The surface that the binder covers on holo-[acyl-carrier-protein] synthase from Streptococcus uberis is built from helices, a stretch of strand and neighbouring loops, and it mixes aromatic, polar and charged side chains. The binder is a 68-residue minibinder that meets it mainly through helices 1 and 3.

Target sequence: MIIGHGIDLQEISAVEKAYKRQPRFAQKVLTQKEFDIFEAYKGKRQISYLAGRWSAKEAFAKAMGTGIGNLSFQDIEVLSDEKGKPFINRSPFTGKAWISISHSGDFVQSSVILEEEK

Starting binder sequence: SMNASEALMLFVDIGLESRDEARRTGNKSKLERGMERFMEIARREARDPRELQKAKISASMMIEQYSQ

Backbone model:
């Protein structure tokens, strides 16, 4: 049963400005594994990655809704499989969390669906 | 009113500065007051309810991260 969903739209250039002003922003938002991947990217791809993970965590929080209690950026980890498809590797949700991250122009959009386990 | 870039830069500036102060002093209320100041500006400047929802989620996650 689908019990929640969330969508977040994020301007990539806004994330770039925030990162340039306060580079520690990336370390506060990203888990260590995500940050290692972020550092391996360069230029526009690096900013797009950060924006995507930021958007994904915002979408996850919206999907959790009022049942969330205490959620931090570090509680949610979004990695990519060998084909580059994003998945939620770790979260406080005990069921199945599905995610999609789509980039187009200056925008990234994330969609999260929460599904109860069997 | 604030656009998305201005809102995010404000969140990052206030959030990181107040978190640094909270850590230096061992006083979480510095971060909480910083995030309340951010929310006061967001409530005044937001163009629609979705911008306020995003601001509230971001502030909550920043405060919670202090405990981790």
């Amino acid at each position: 049963m689908i019990i929640g969903h969330g969508i977040d739209l994020q301007e990539i250039s806004a994330v770039e400005k925030a990162y340039k002003r306060q580079p520690r922003f990336a370390q506060k938002v990203l888990t260590q594994k995500e940050f290692d991947i972020f550092e391996a990217y360069k230029g526009k791809r690096q900013i797009s990655y950060l924006a995507g993970r930021w958007s994904a965590k915002e979408a996850f929080a919206k999907a959790m809704g009022t049942g969330i209690g205490n959620l931090s950026f570090q509680d949610i980890e979004v990695l990519s499989d060998e084909k580059g498809k994003p998945f939620i590797n770790r979260s406080p949700f005990t069921g199945k969390a599905w995610i999609s991250i789509s980039h187009s122009g200056d925008f990234v959009q994330s969609s999260v669906i929460l599904e109860e386990e069997k | 009113s604030m656009n998305a870039s201005e809102a995010l830069m404000l969140f990052v500036d206030i959030g990181l500065e107040s978190r640094d102060e909270a850590r230096r002093t061992g006083n979480k209320s510095k971060l909480e007051r910083g995030m309340e100041r951010f929310m006061e500006i967001a409530r005044r400047e937001a163009r629609d309810p979705r911008e306020l929802q995003k601001a509230k989620i971001s502030a909550s996650m920043m405060i919670e991260q202090y405990s981790q």

Every structure here, and every gain, loss or tie, is computed rather than measured. Each variant makes one replacement in the incumbent, the best design so far, and is compared with it.

Q: What happens when binder Ser58, in helix 3, is changed to Trp?

A: Computed binding goes up sharply. The serine offers only a hydrogen bond to target Glu58. Tryptophan also makes that bond, and it lies against both Glu58 and target Trp54, while nearby binder Lys54 gains a salt bridge to the same glutamate. The large ring probably fills space that serine leaves empty, without sacrificing a hydrogen bond donor. This variant becomes the incumbent.

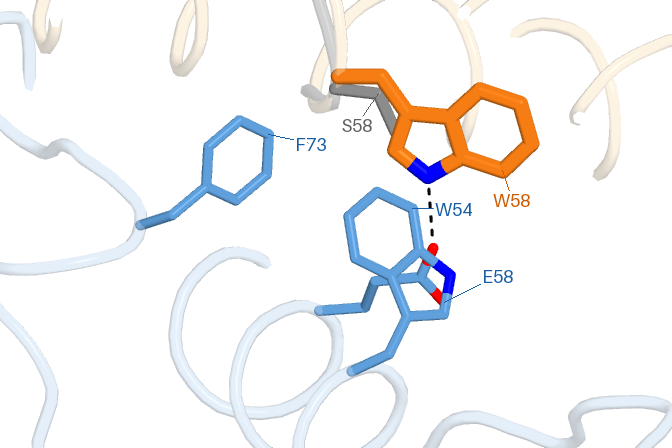
Binder Ser58 to Trp, with the old side chain in gray, the new one in orange, and target Trp54, Glu58 and Phe73 in blue. In every panel, a dashed line is a polar contact in that particular model; the description keeps to bonds found in a majority of the models.

Q: How does Met9 to Glu, in the binder's helix 1, fare?

A: It is predicted to be harmless, with no gain, so Met9 stays. Both side chains rest against target Lys17 and Arg21, and glutamate adds a salt bridge to the arginine. The cost of drawing charged groups out of water may cancel their attraction.

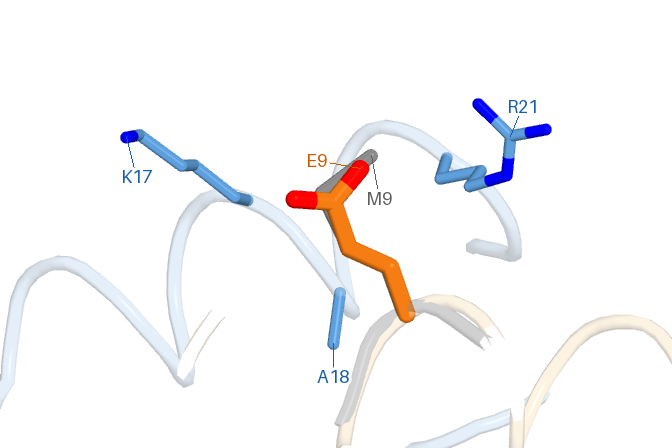
Binder Met9 to Glu beside target Lys17, Ala18 and Arg21.

Q: Near the start of helix 1, what does binder Ser5 to Arg do?

A: This replacement is predicted to be severely damaging. Serine sits against target Ala14, whereas the arginine variant cannot be placed reliably on the target, so its contacts are unknown. A long, charged side chain may simply not fit here.

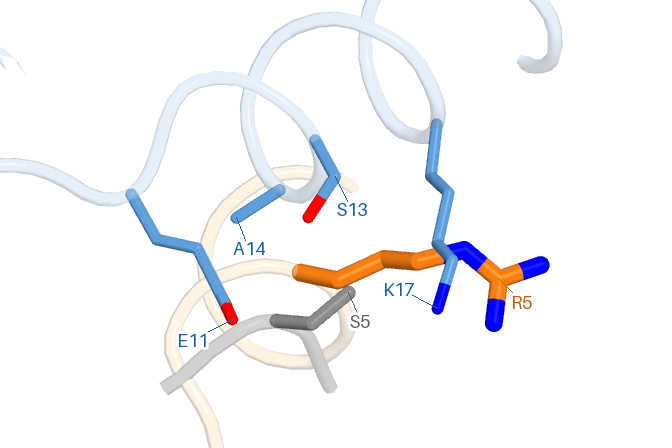
Binder Ser5 to Arg, laid onto the incumbent's pose, near target Glu11, Ala14 and Lys17.

Q: And binder Leu16 to Phe, farther along that helix?

A: It is expected to enhance affinity. Leucine touches target Gln22, Arg24 and Lys28; phenylalanine keeps these neighbours and also reaches target Phe25. A broad ring plausibly suits a patch formed by another ring and the long stems of polar side chains. Phe16 is carried forward.

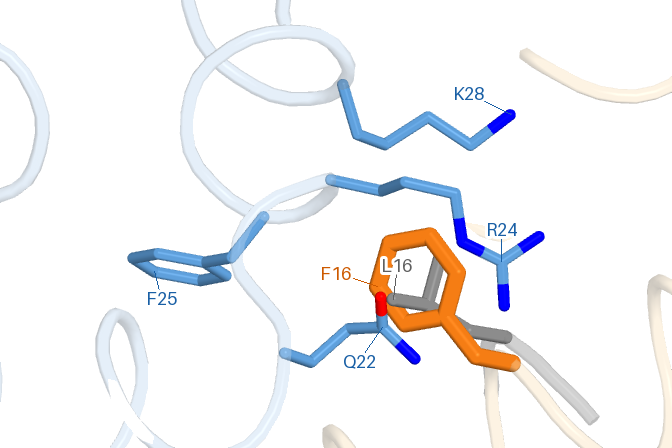
Binder Leu16 to Phe among target Gln22, Arg24, Phe25 and Lys28.

Q: What comes of Asn27 to Asp, in a binder loop?

A: Computed binding stays about level, and the incumbent stands. Neither residue keeps up any contact with the target, so the new negative charge has no evident partner.

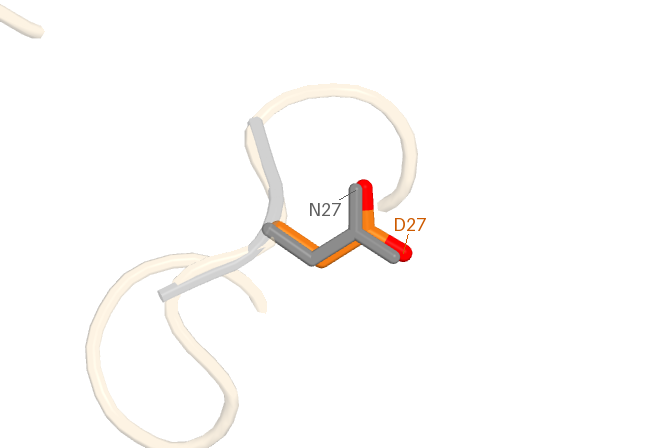
Binder Asn27 to Asp, with no target residue close enough to draw.

Q: How does the design respond to binder Val12 to Leu, in the middle of helix 1?

A: The replacement is expected to reduce affinity greatly. Valine nestles against target Ala18, Gln22 and Phe25, and with leucine no trustworthy arrangement of the complex emerges. The likely reason is a fit so close that an extra carbon and a shifted branch point disrupt it. Val12 stays.

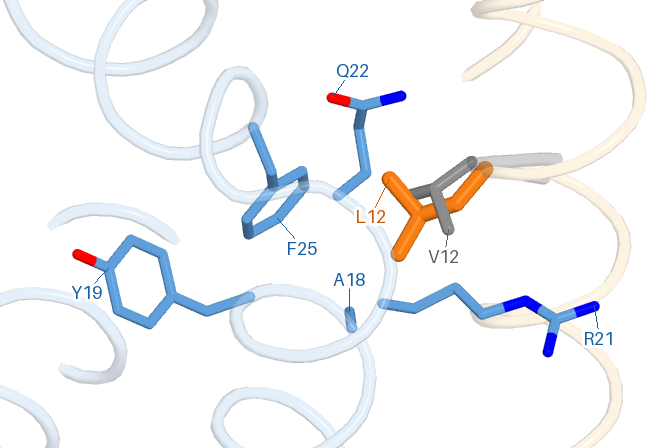
Binder Val12 to Leu, overlaid on the incumbent's pose, with target Ala18, Gln22 and Phe25.

Q: What is the effect of reversing a charge in helix 1, with binder Arg19 to Glu?

A: It is predicted to be helpful. Arginine holds its positive charge near target Arg24 and Lys28, which are also positive. Glutamate instead forms a salt bridge with that lysine, so repulsion apparently gives way to attraction. Binder Met62 also comes to touch the lysine. The incumbent now includes Glu19.

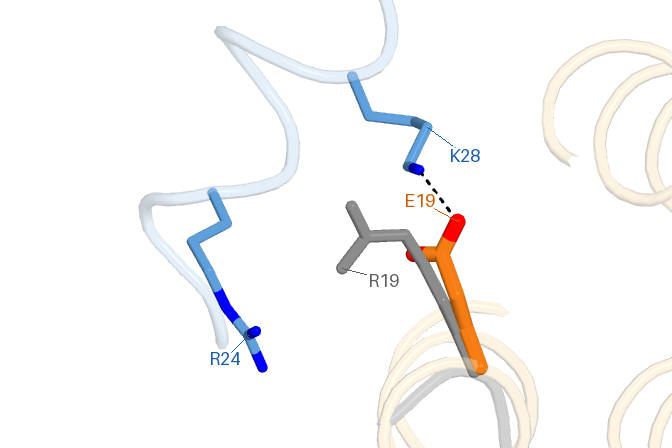
Binder Arg19 to Glu facing target Arg24 and Lys28.

Q: What about binder Leu8 to Tyr, early in helix 1?

A: Computed binding goes down. Leucine occupies a nonpolar patch made of target Ala14, Val15, Ala18, Phe25 and Trp54. Tyrosine retains those contacts and adds hydrogen bonds to target Gln10 and Trp54, though binder Met9 loses touch with target Lys17. The contacts alone do not explain the decline; crowding or the cost of burying a hydroxyl might. Leu8 is kept.

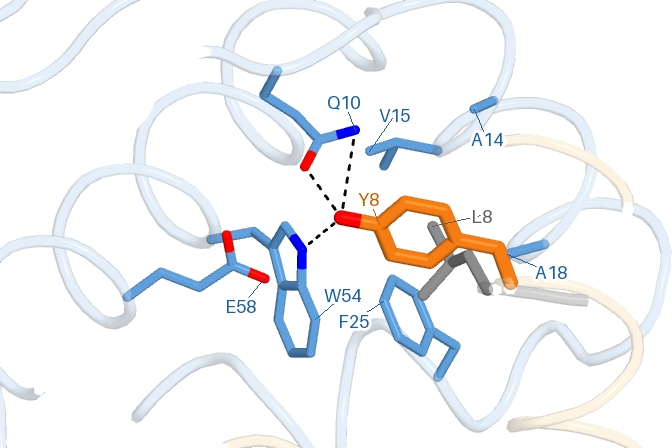
Binder Leu8 to Tyr with target Gln10, Ala14, Val15, Ala18, Phe25 and Trp54.

Q: What does a charge reversal in helix 3, binder Lys56 to Asp, bring?

A: It is predicted to be tolerated, without benefit, and is not adopted. Neither side chain engages the target steadily, which probably explains why the sign of the charge matters so little.

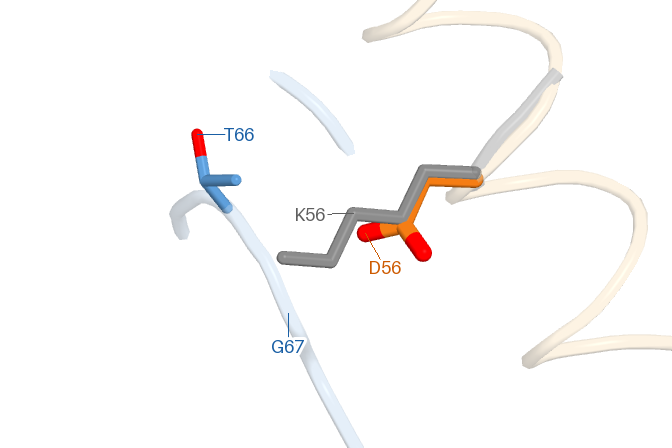
Binder Lys56 to Asp, with target Thr66 and Gly67.

Q: Suppose binder Phe16, in helix 1, is changed to Gln?

A: That is predicted to be harmful. Glutamine still touches target Gln22 and forms a hydrogen bond with target Lys28, but the ring's packing against that lysine and target Arg24 and Phe25 is gone. The polar bond seems a poor trade for the lost surface, and the incumbent keeps Phe16.

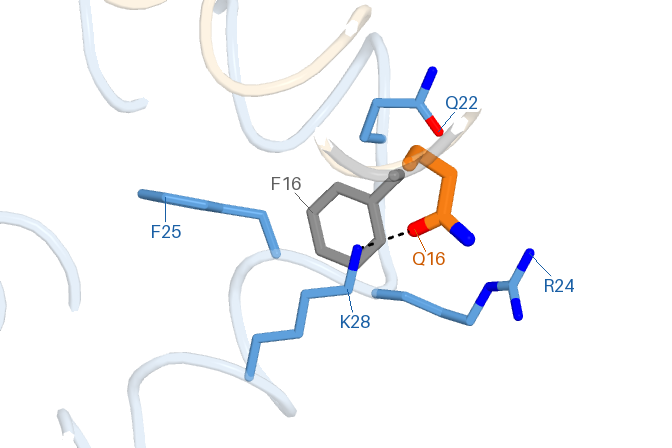
Binder Phe16 to Gln beside target Gln22, Arg24, Phe25 and Lys28.

Q: At the binder's C-terminus, how does Gln68 to Lys compare?

A: Expected affinity is essentially unchanged. Glutamine forms hydrogen bonds with target Ser72 and Asp75. Lysine instead makes a salt bridge to that aspartate and a hydrogen bond to the backbone of target Asn70. This looks like an even exchange, and Gln68 remains.

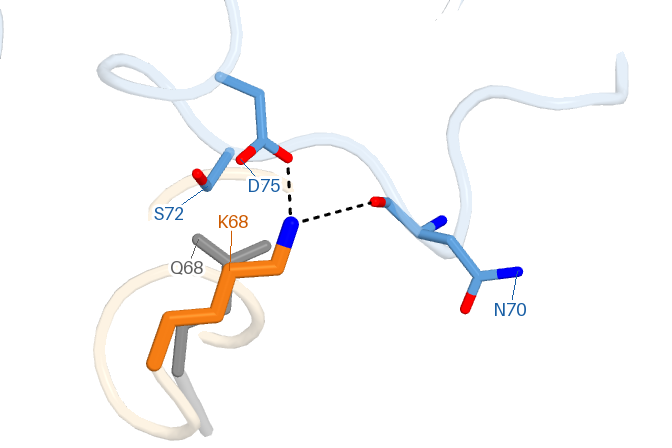
Binder Gln68 to Lys near target Asn70, Ser72 and Asp75.

Q: What follows from binder Ser60 to Gln, in helix 3?

A: Computed binding hardly moves. Serine only grazes target Gly69 and Leu71, while the longer glutamine reaches target Ile68. That contact may be too peripheral to matter, and the incumbent is unchanged.

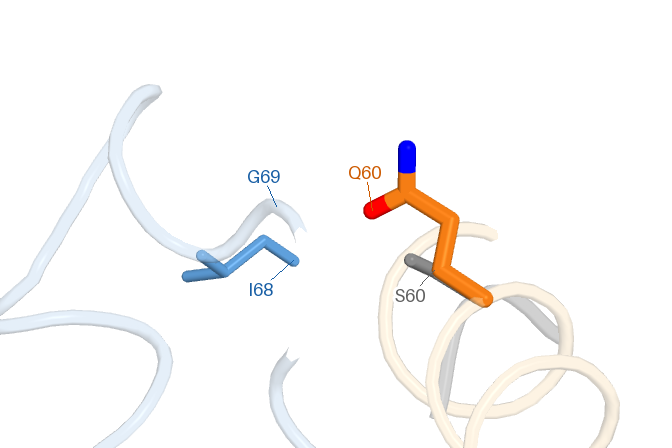
Binder Ser60 to Gln next to target Ile68 and Gly69.

Q: How does binder Phe16 to Tyr, in helix 1, turn out?

A: The added hydroxyl is predicted to be harmless but no help, so Phe16 stays. Tyrosine covers target Gln22, Arg24, Phe25 and Lys28 just as phenylalanine does. Together with the leucine and glutamine results, this suggests that an aromatic ring reaching target Phe25 is what counts.

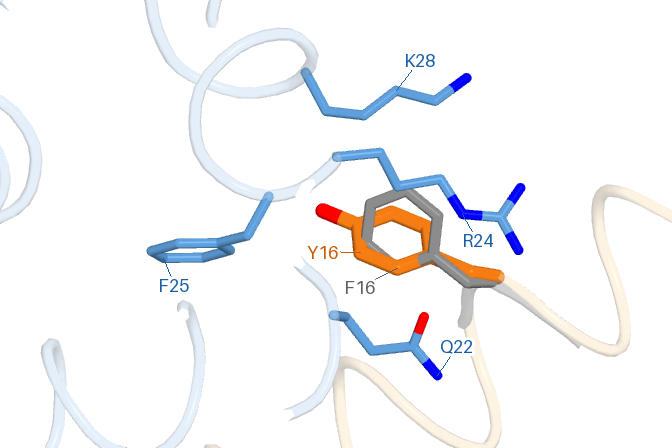
Binder Phe16 to Tyr against target Gln22, Arg24, Phe25 and Lys28.

Q: What if a helix 1 side chain is shortened, with binder Leu8 to Ala?

A: The replacement is predicted to be tolerated, roughly tying with the incumbent, which stays. Of leucine's nonpolar patch, alanine touches only target Ala14. Meanwhile binder Val12 gains contact with target Ala18 and Arg21, and binder Ser5 with target Lys17. These neighbours may compensate, or leucine may contribute less than its contacts suggest.

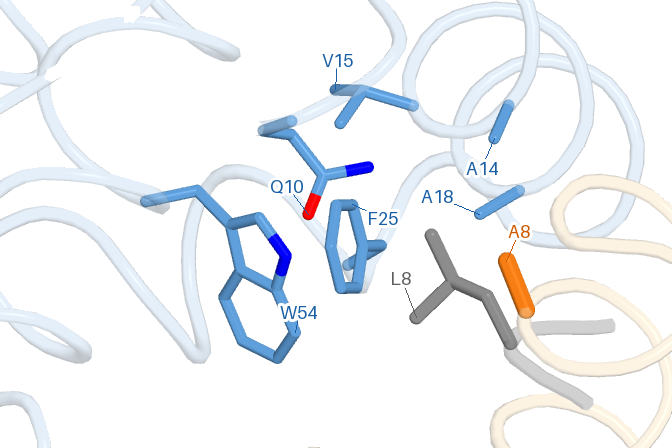
Binder Leu8 to Ala opposite target Ala14, Val15, Ala18, Phe25 and Trp54.

Q: One residue along, what does binder Met9 to Gln do?

A: Computed binding holds steady. Methionine leans on target Lys17 and Arg21; glutamine touches target Lys17 and Ala18 and forms hydrogen bonds to the backbone of target Ala14 and Ala18. Since glutamate also ties, the position appears permissive. Met9 is retained.

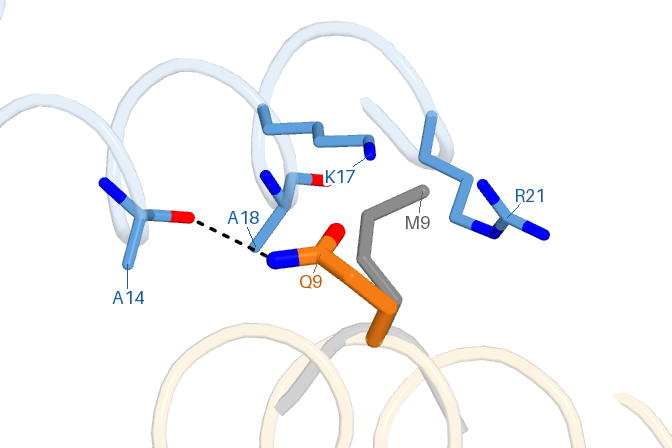
Binder Met9 to Gln with target Ala14, Lys17, Ala18 and Arg21.

Q: In helix 3, what is the result of binder Met62 to Phe?

A: It is predicted to be neither advantageous nor damaging, and it is not carried forward. Phenylalanine keeps methionine's contact with target Lys28 and adds one with target Phe73. The contacts do not reveal why this pairing of rings brings no gain.

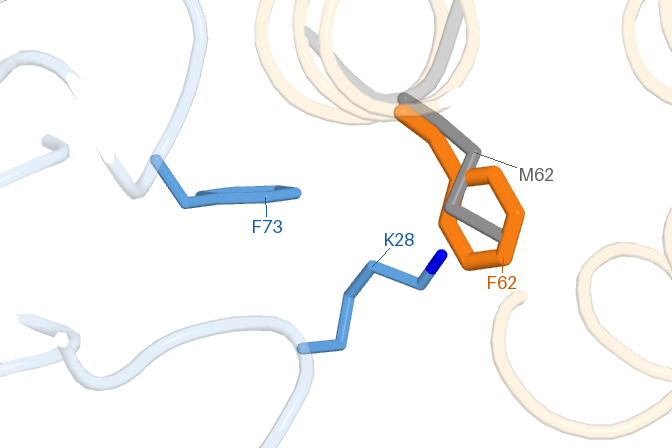
Binder Met62 to Phe near target Lys28 and Phe73.

Q: How does binder Leu8 to Pro, in helix 1, fare?

A: Computed binding goes down steeply, and Leu8 stays. Proline keeps only target Ala14 from leucine's patch, but so does the tolerated alanine, so lost packing is an unlikely explanation. Proline lacks the backbone NH needed for helical hydrogen bonding and probably distorts or destabilizes helix 1.

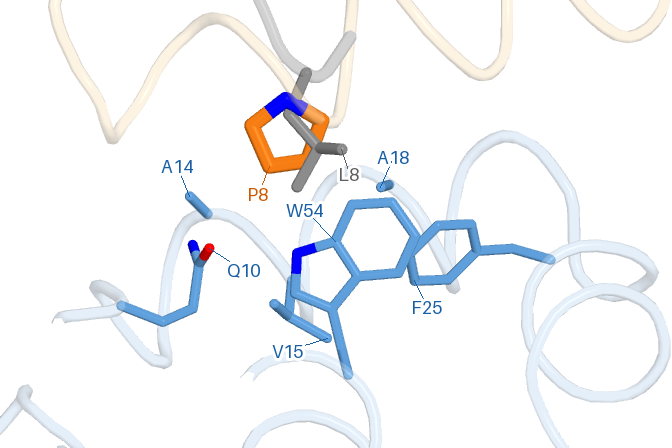
Binder Leu8 to Pro beside target Ala14, Val15, Ala18, Phe25 and Trp54.

Q: What happens with binder Glu64 to Ala, in helix 3?

A: Predicted affinity is about the same, leaving the incumbent in place. Glutamate lies along target Asn70, Leu71 and Ser72 without forming a salt bridge, and alanine loses only the leucine contact. The charge and length seem dispensable here.

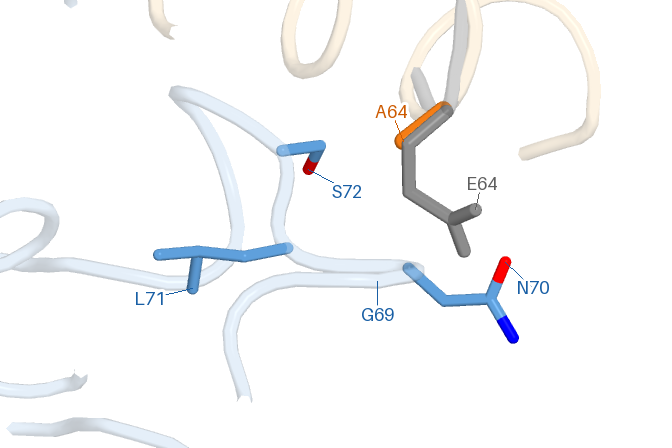
Binder Glu64 to Ala alongside target Gly69, Asn70, Leu71 and Ser72.

The best design overall combines binder Ser58 to Trp, Leu16 to Phe and Arg19 to Glu, and it is predicted to bind far better than the start.

Final binder sequence: SMNASEALMLFVDIGFESEDEARRTGNKSKLERGMERFMEIARREARDPRELQKAKIWASMMIEQYSQ

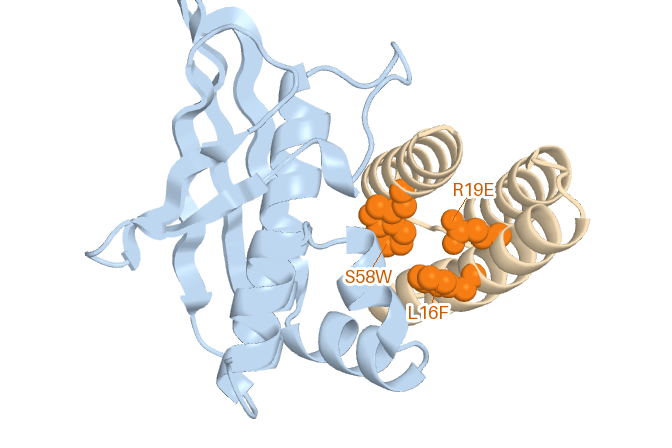
The whole final complex, with the target in pale blue, the binder in pale orange and the side chains that differ from the start as orange spheres.

Against this target, the predictions favor an aromatic anchor on each contacting helix. Binder position 58 does well with tryptophan, which packs against target Trp54 while donating a hydrogen bond to target Glu58. Binder position 16 prefers phenylalanine or tyrosine, reaching target Phe25. The target's basic stretch favors an acidic partner: binder Glu19 pairs with target Lys28, and binder Asp13 and Asp20, untested here, pair with target Arg21 and Arg24 respectively.

Extra contacts do not guarantee a computed gain, as the replacements at binder positions 9, 60 and 62 show, and those tried at 27, 56, 64 and 68 also make little difference. The first half of the binder's helix 1 has stricter needs, with the predictions favoring a small serine at 5, a compact valine at 12, and leucine or alanine at 8. They argue against added bulk at those three positions, proline within that helix, a flexible polar side chain at 16, and a positive charge at 19 facing the target's own.